# Reshaping an antibody's interface with an HMA domain-containing protein

The starting design was an antibody Fv modelled against an HMA domain-containing protein from Leadbetterella byssophila. Its third heavy-chain loop, CDR-H3, lay against the target's strands, with CDR-H1 and CDR-H2 reaching toward a helix. All structures and outcomes here are computer predictions, with binding judged from the modelled interface rather than measured.

Target: MKEPHPQLPELMQRIIFRTDPPSLLKLETLSIELKNVGISNFDVDFETCEISVVCPHVKSIQQVECALRKAGFKCPRLK

Starting design: VH: QVQLKESGPGLVAPSQSLSITCTVSGFSLLFLNINWVRQPPGKGLEWLGMIQVLDDESYNSALKSRLSISKDNSKSQVFLKMNSLHTDDTARYYCARTYQLELAYWGQGTTLTVSS VL: DIQMTQSPASLSASVGETVTITCRASGNIGYHLAWYQQKQGKSPQLLVYYAYLLDDGVPSRFSGSGSGTQYSLKINSLQPEDFGSYYCQHADGSGYTFGGGTKLEIK

The two are predicted to dock like this:
């Protein structure tokens, strides 16, 4: 699949993070942290270790990364 | 391969309640987002709601008062319940799993007819 | 709540023709728009995501375009297998919304 359109950071976006392996404990914390920034719809792929979210604002990308780190994900990288 | 299969009562009388089951195989339900979508005969698709990881629920605002989605991870089953049925609720009901937040995997659907 | 208005509701075309289906959102949705194909008697299948990107295995004669509130699906050189219904769909942080659909029939 191709990279998203160049205007992605400035618009409401589906954002995919490649992470270390998810676990139930990390996801429980992640869900709480994402709700704190207004995000309730996220998706997890356990085979690829990817977490997808819809970010309502460009600022949300940094907040999602912060939420991942607070949940114990050590190397979240924007895909 | 992820597989989804809907099952339900087929025929229900108006004013009663509906329960449709989505059985998931090929992946653990524990970490999946499952969505319900319906399609009345000859009409378009209507999103009903979803249940996410850790049992967070979201619903179509027009139908929210009548809908309930729940799951049993040990049985790999998701349940759609709808109260106060009308003949307009006659439709094919699908469950669908997301991939990267898109509805990529769909069951074959099950038909519900609401009729006296 | 974002509403999706899809047009036309039905469309007749011949094999080999090019058709365009449009979808208008009630507010700016960025590129968070997908297109689905549903052949008669079958479940919907994802064609396009993020307004422009083809899902794996989708023929290159399909293309998506648009921005803001206006989006289009174009099908070049129609094939017999392309007839069926098409739906646009918006995803946001709380759920999903489908357009009303377009039935594409053989002329």
């Amino acid at each position: 699949m191709k990279e998203p359109h160049p205007q992605l950071p400035e618009l409401m976006q589906r954002i995919i993070f490649r992470t270390d392996p998810p676990s139930l404990l990390k996801l429980e914390t992640l869900s709480i942290e994402l709700k704190n920034v207004g995000i309730s719809n996220f998706d997890v792929d356990f085979e690829t270790c990817e977490i997808s979210v819809v970010c309502p604002h460009v600022k949300s990308i940094q907040q999602v990364e912060c939420a991942l780190r607070k949940a114990g994900f050590k190397c979240p990288r924007l895909k | 391969q992820v597989q989804l299969k809907e099952s339900g009562p087929g025929l229900v009388a108006p004013s009663q309640s509906l329960s449709i089951t989505c059985t998931v195989s090929g992946f653990s339900l524990l970490f999946l987002n499952i969505n319900w979508v319906r399609q009345p005969p000859g009409k378009g698709l209507e999103w009903l709601g979803m249940i996410q990881v850790l049992d967070d629920e979201s619903y179509n605002s027009a139908l929210k008062s009548r809908l309930s989605i729940s799951k049993d991870n040990s049985k790999s089953q998701v349940f759609l319940k709808m109260n106060s049925l009308h003949t307009d609720d006659t439709a094919r009901y699908y469950c669908a799993r997301t991939y990267q937040l898109e509805l990529a995997y769909w069951g074959q659907g099950t038909t519900l007819t609401v009729s006296s | 709540d974002i509403q999706m208005t899809q047009s036309p509701a039905s469309l007749s075309a011949s094999v080999g023709e090019t058709v365009t289906i449009t979808c208008r959102a009630s507010g700016n949705i960025g590129y968070h728009l997908a297109w689905y194909q549903q052949k008669q008697g079958k479940s919907p299948q994802l064609l396009v995501y993020y307004a422009y990107l083809l899902d794996d295995g989708v023929p290159s004669r399909f293309s998506g375009s648009g921005s803001g509130t206006q989006y289009s699906l174009k099908i070049n050189s129609l094939q017999p297998e392309d007839f069926g219904s098409y739906y646009c769909q918006h995803a946001d942080g709380s759920g999903y919304t489908f357009g009303g659909g377009t039935k594409l029939e053989i002329k």

Binder residues are marked HC (heavy chain) or LC (light chain), and unmarked residues belong to the target. Numbering is sequential along each chain. Each candidate was made from, and compared with, the best design so far, called the reference.

## CDR-H3 on the strands

The first candidate changed L to I at HC position 101, where leucine lay against R14, N41, F42, D43, S52 and V53. Predicted binding was about the same, and the reference stood. Isoleucine covered a similar patch and kept the backbone hydrogen bond to D43, suggesting some freedom in hydrophobic shape.

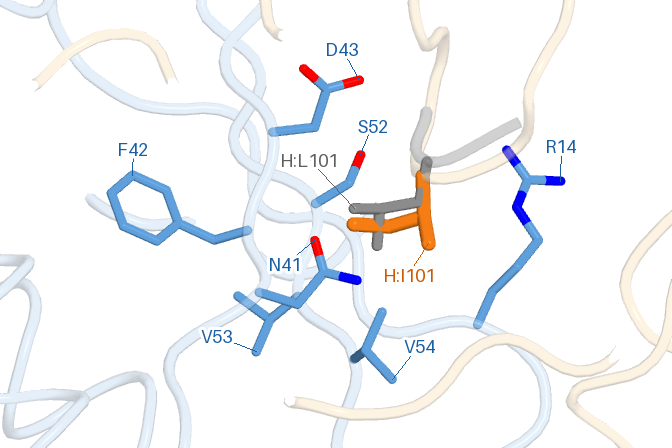
L to I at HC position 101 near F42 and V53, with the old side chain gray, the new one orange and target residues blue. Each close-up shows one of several predicted models, with close polar atoms joined by dashes; a bond that most other predictions lack is treated as absent in the text.

Next came Q to F at HC position 100. Glutamine touched I16 and hydrogen-bonded to E50, while its backbone bonded to R14 and D43. Predicted affinity decreased. No reliable pose emerged, but phenylalanine cannot replace the bond to E50 and may have been too bulky.

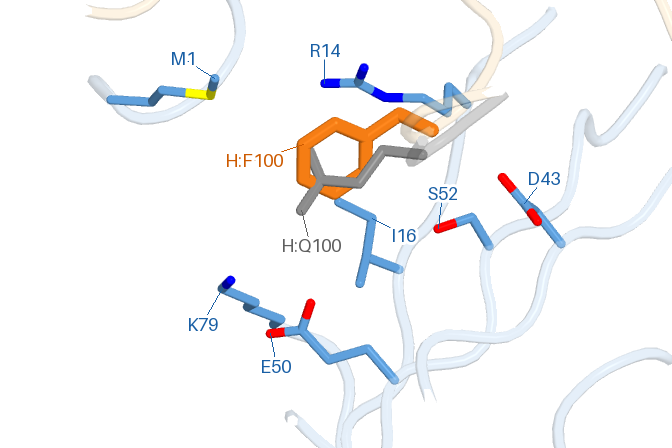
Q to F at HC position 100, laid onto the earlier pose near I16, D43 and E50.

Y to K at HC position 99 replaced a tyrosine whose backbone bonded to D43. The modelled interface improved, making this the reference. Lysine only grazed D43, so direct contacts do not explain the gain, though its positive charge may have suited the acidic neighbourhood.

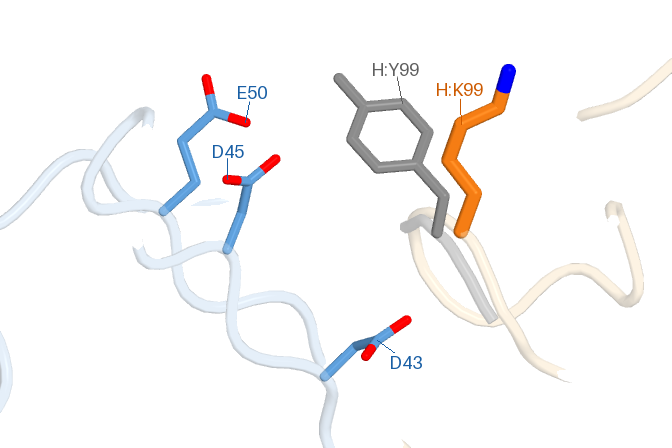
Y to K at HC position 99, with D43, D45 and E50.

## The flanking loops

G to Y at LC position 30 altered a CDR-L1 glycine that brushed L11, M12 and Q13. Predicted affinity hardly moved, and glycine stayed. Tyrosine rested on L11 and M12, apparently to little benefit.

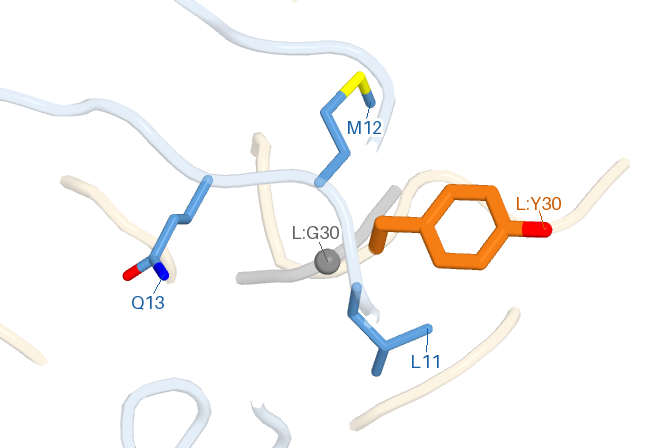
G to Y at LC position 30, beside L11, M12 and Q13.

In CDR-H2, L to F at HC position 54 enlarged a residue lying on the helix at L27 and E28. The candidate was roughly level with the reference and was set aside. The ring also reached L24, and HC F31 met L27, so broader helix coverage alone seemed insufficient.

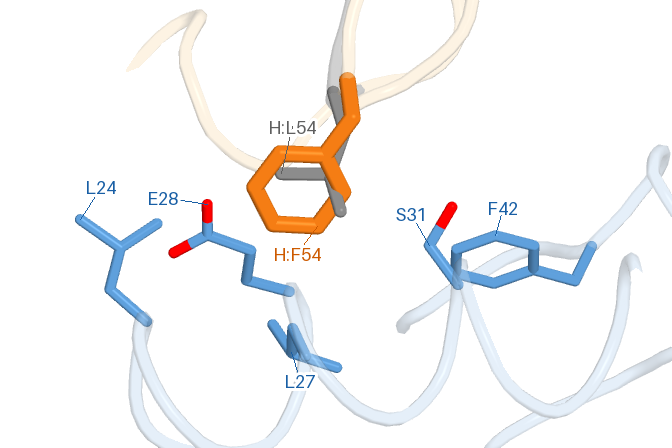
L to F at HC position 54, with L24, L27 and E28.

The CDR-H1 swap N to I at HC position 33 replaced an asparagine hydrogen-bonded to D43 and the backbone of F42. Predicted binding was reduced. The pose was uncertain, but isoleucine's inability to form side-chain hydrogen bonds is a likely cause.

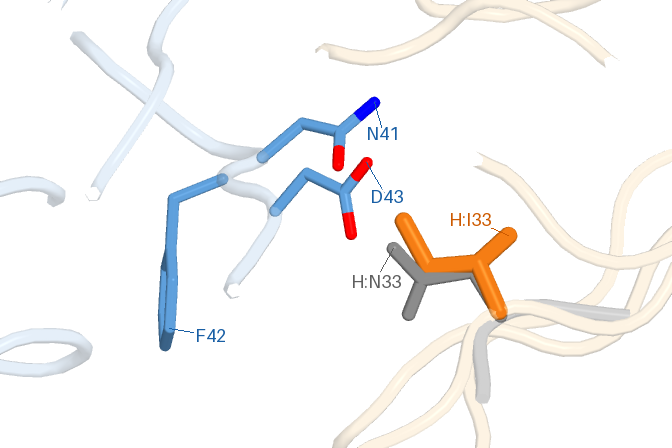
N to I at HC position 33, near N41, F42 and D43.

## Around D43 and R14

One candidate combined T to S at HC position 98, L to H at HC position 101 and D to N at LC position 92. Threonine had bonded to D43, leucine had covered the patch around F42 and V53, and aspartate had skimmed N41 and V54. The modelled interface deteriorated sharply, leaving no dependable pose. Polar histidine may have suited that patch poorly, though the swaps cannot be judged separately.

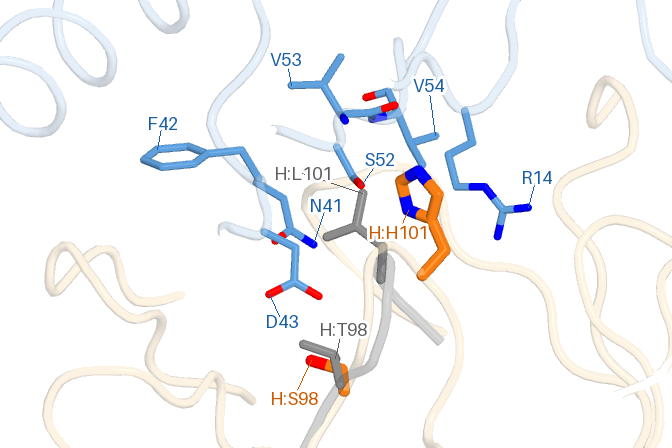
L to H at HC position 101 and T to S at HC position 98, laid onto the earlier pose near F42, D43 and V53.

L to P at HC position 101 changed that same leucine, with its backbone bond to D43, on its own. A large decrease in predicted affinity followed. The binder could not be placed reliably, but proline lacks a backbone NH and restricts loop shape, either of which could disrupt this contact.

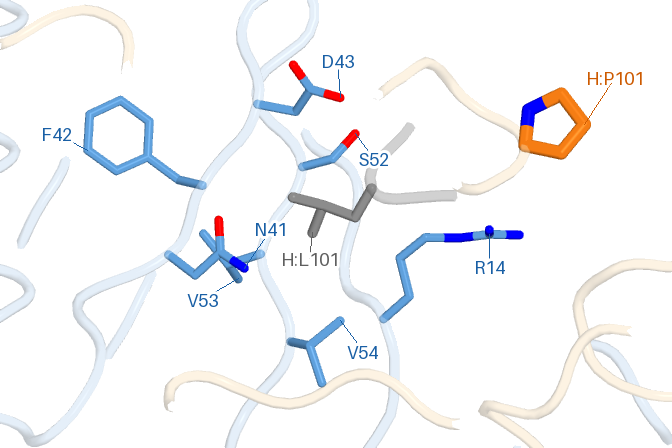
L to P at HC position 101, laid onto the earlier pose beside F42, D43 and V53.

T to D at HC position 98 came with Y to R at LC position 49 and Y to M at LC position 50. The threonine bonded to D43, framework residue LC Y49 leaned on R14, and LC Y50 grazed Q13 and R14. Predicted binding was reduced, and the pose was unresolved. Charge repulsion is plausible, with aspartate introduced near D43 and arginine near R14.

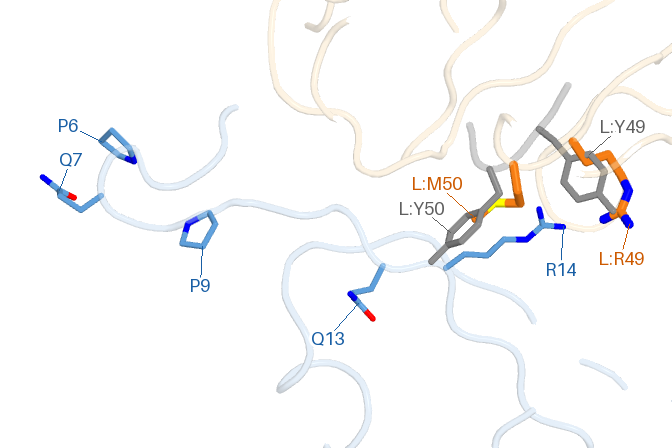
Y to R at LC position 49 and Y to M at LC position 50, near Q13 and R14.

Another candidate paired H to N at LC position 32 with D to A at LC position 55. Histidine sat against R14 and V54, while the aspartate had no consistent target contact. Predicted affinity increased, and both swaps were carried forward. Asparagine lightly touched Q13 and V54, alanine made no lasting contact, and HC D56 gained a hydrogen bond to S31. These contacts offer no clear explanation.

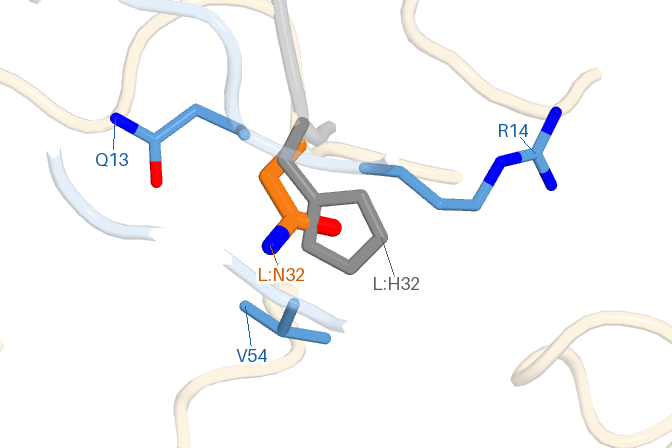
H to N at LC position 32, with Q13, R14 and V54.

CDR-H3 then received Q to H at HC position 100, L to F at HC position 101 and E to D at HC position 102. Glutamine's side chain had met I16 and E50, leucine had filled the patch around F42 and V53, and glutamate had scarcely reached R14. The modelled interface improved, and all three swaps entered the reference.

Histidine kept glutamine's bonds and also pressed against E50, phenylalanine occupied the leucine's patch, and aspartate formed a salt bridge with R14. Elsewhere, HC F27, HC F31 and HC L54 gained packing, while HC M50, HC Q52 and HC D56 lost contacts. Closer packing and better charge pairing may both have helped, but no swap was isolated.

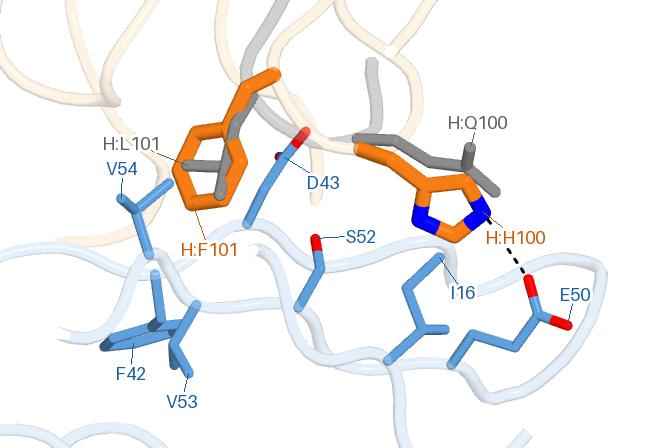
Q to H at HC position 100 and L to F at HC position 101, with I16, F42, E50 and V53.

## CDR-L3 and the first loop of each chain

A to V at LC position 91 was joined by S to A at LC position 94. The original alanine's backbone bonded to R14, and serine just reached N41. Predicted binding was essentially unchanged, so neither was kept. Valine traded the hydrogen bond for packing on R14, perhaps an even exchange, while LC A94 still only brushed N41.

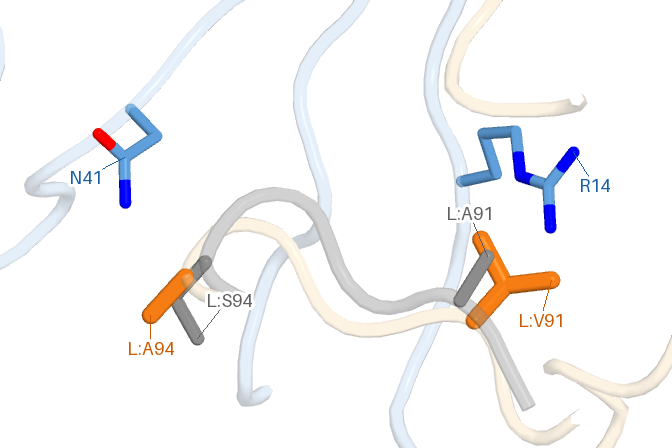
A to V at LC position 91 and S to A at LC position 94, with R14 and N41.

The next pair was F to M at HC position 27 and N to A at LC position 32. Phenylalanine lay on F46 and E47, and asparagine now bonded to R14 and the M12 backbone. Predicted affinity held about steady, and the reference remained. Methionine retained only E47 and alanine hardly met R14, suggesting that the lost contacts were dispensable.

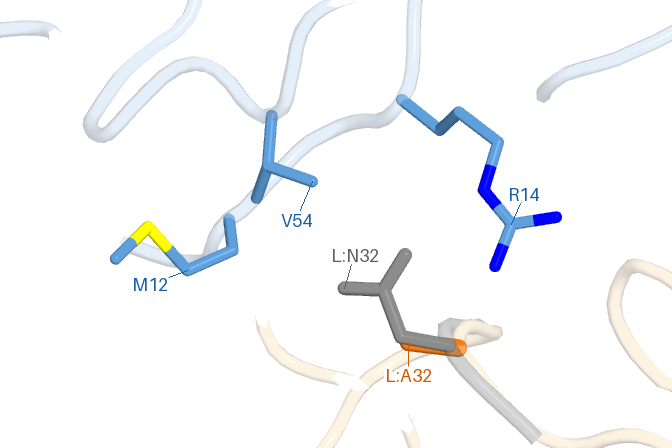
N to A at LC position 32, near M12, R14 and V54.

## Between the helix and the N41 loop

D to K at HC position 56 reversed the charge of a residue that by then had no stable target partner. Predicted binding was improved, and lysine joined the reference. It hydrogen-bonded to N41 and the S40 backbone, although HC L54 lost touch with F42. A long hydrogen-bond donor probably suited this loop better than a short acid.

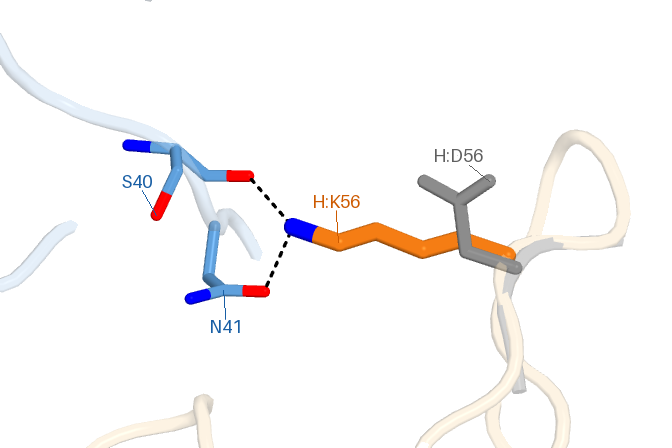
D to K at HC position 56, beside S40 and N41.

L to F at HC position 54 returned, now with S to G at LC position 94. Leucine had rested on L27 and E28, and serine had grazed N41. The modelled interface deteriorated. The pose shifted, placing phenylalanine on S31 and F42. Despite new contacts elsewhere, HC K56 lost its hydrogen bonds and HC F101 left R14, which may account for the decline.

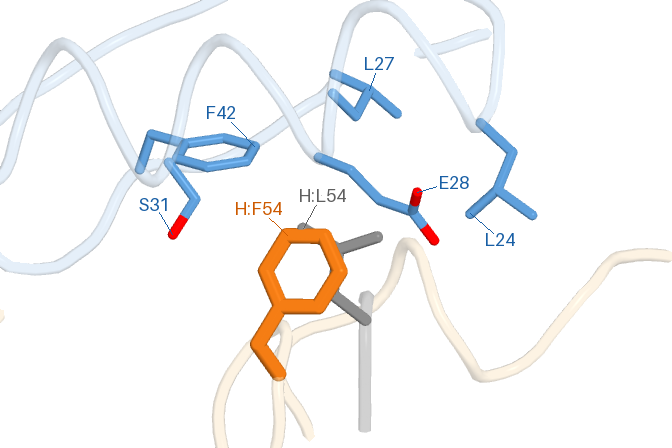
L to F at HC position 54, with L27, E28, S31 and F42.

## The N-terminal stretch and nearby strands

L to A at HC position 30 was combined with G to Y at LC position 30. Leucine touched L24, while glycine had no persistent contact. There was little change in predicted affinity, and the pair was dropped. Alanine barely reached L24, tyrosine covered P9, L11 and M12, LC Y52 met P6, and HC N33 bonded to the F42 backbone. Gains and losses may have cancelled, or each mattered little.

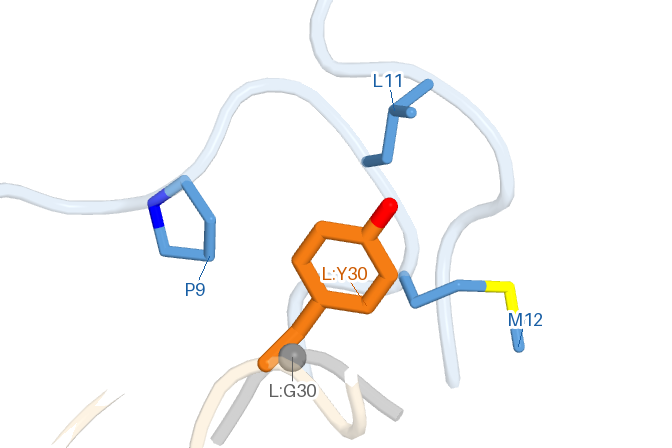
G to Y at LC position 30, alongside P9, L11 and M12.

H to Y at HC position 100 accompanied N to S at LC position 32. Histidine lay on I16 and bonded to E50 and S52, and asparagine bonded to M12 and R14. Predicted binding was greatly reduced. Tyrosine kept most contacts but bonded to K79 instead of S52, serine held only R14, and HC F101 exchanged R14 for N41. Given the earlier phenylalanine result, a larger ring may fit HC position 100 poorly, though serine could share responsibility.

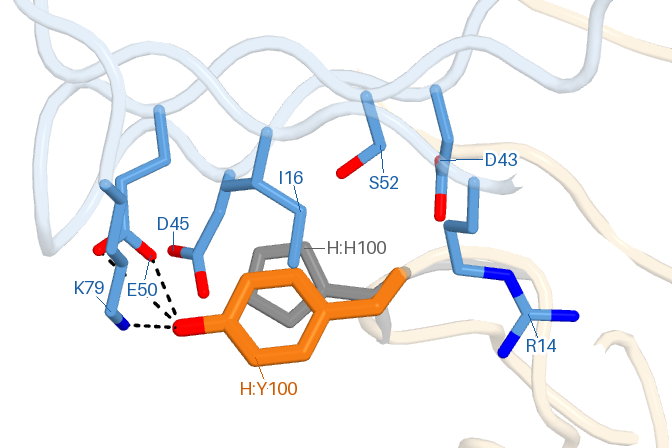
H to Y at HC position 100, with I16, E50, S52 and K79.

Y to S at LC position 50 shortened a CDR-L2 residue that lay against R14 and bonded to its backbone. The modelled interface fared about the same, leaving the reference in place. Serine scarcely touched R14 and HC R97 lost a salt bridge to E47, but new packing of HC H100 on S52 and HC F101 on N41 may have compensated.

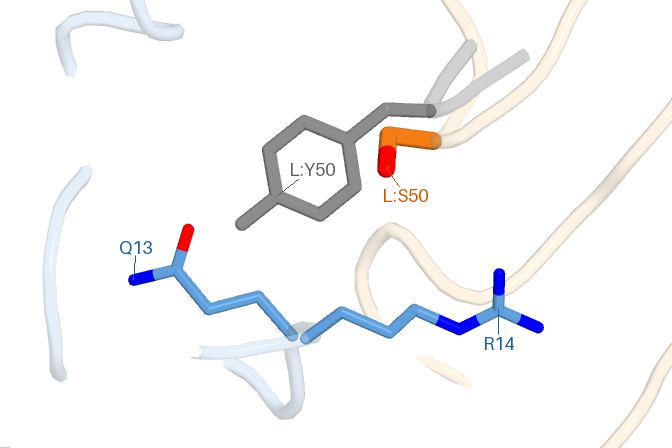
Y to S at LC position 50, near Q13 and R14.

## The whole interface

The best design was the reference established by D to K at HC position 56, with predicted binding far better than at the start. It also carried HC K99, HC H100, HC F101, HC D102, LC N32 and LC A55. Its interface was confidently modelled, and included a salt bridge from HC K99 to D45.

Final design: VH: QVQLKESGPGLVAPSQSLSITCTVSGFSLLFLNINWVRQPPGKGLEWLGMIQVLDKESYNSALKSRLSISKDNSKSQVFLKMNSLHTDDTARYYCARTKHFDLAYWGQGTTLTVSS VL: DIQMTQSPASLSASVGETVTITCRASGNIGYNLAWYQQKQGKSPQLLVYYAYLLADGVPSRFSGSGSGTQYSLKINSLQPEDFGSYYCQHADGSGYTFGGGTKLEIK

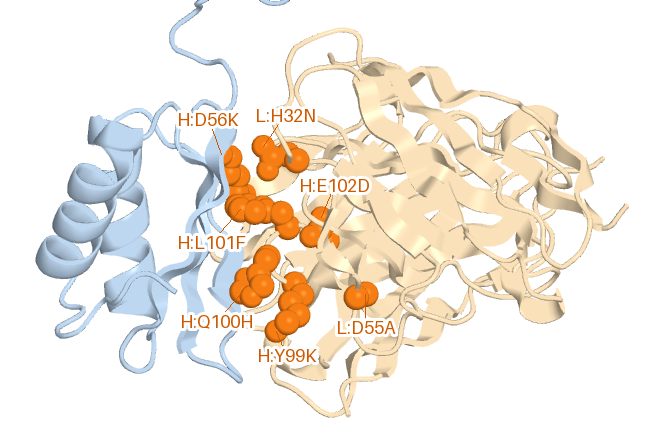
The final complex, with the target pale blue, the binder pale orange and side chains that differ from the start as orange spheres.

The predictions favor an interface carried by CDR-H3, with backbone hydrogen bonds to R14 and D43. They point to a modestly sized polar residue at HC position 100 for E50, and a hydrophobic one at HC position 101 for the patch around F42 and V53. In the preferred arrangement, basic residues at HC positions 97 and 99 face the acidic D45 and E47 region, and an acid at HC position 102 meets R14. Small polar side chains at HC positions 33 and 98 bond to D43, while lysine at HC position 56 reaches S40 and N41.

The predictions disfavor proline at HC position 101, phenylalanine and possibly tyrosine at HC position 100, and isoleucine at HC position 33. Less certainly, they argue against histidine at HC position 101 and like charges beside D43 or R14. Extra aromatic bulk against the helix or the N-terminal stretch brought no predicted gain.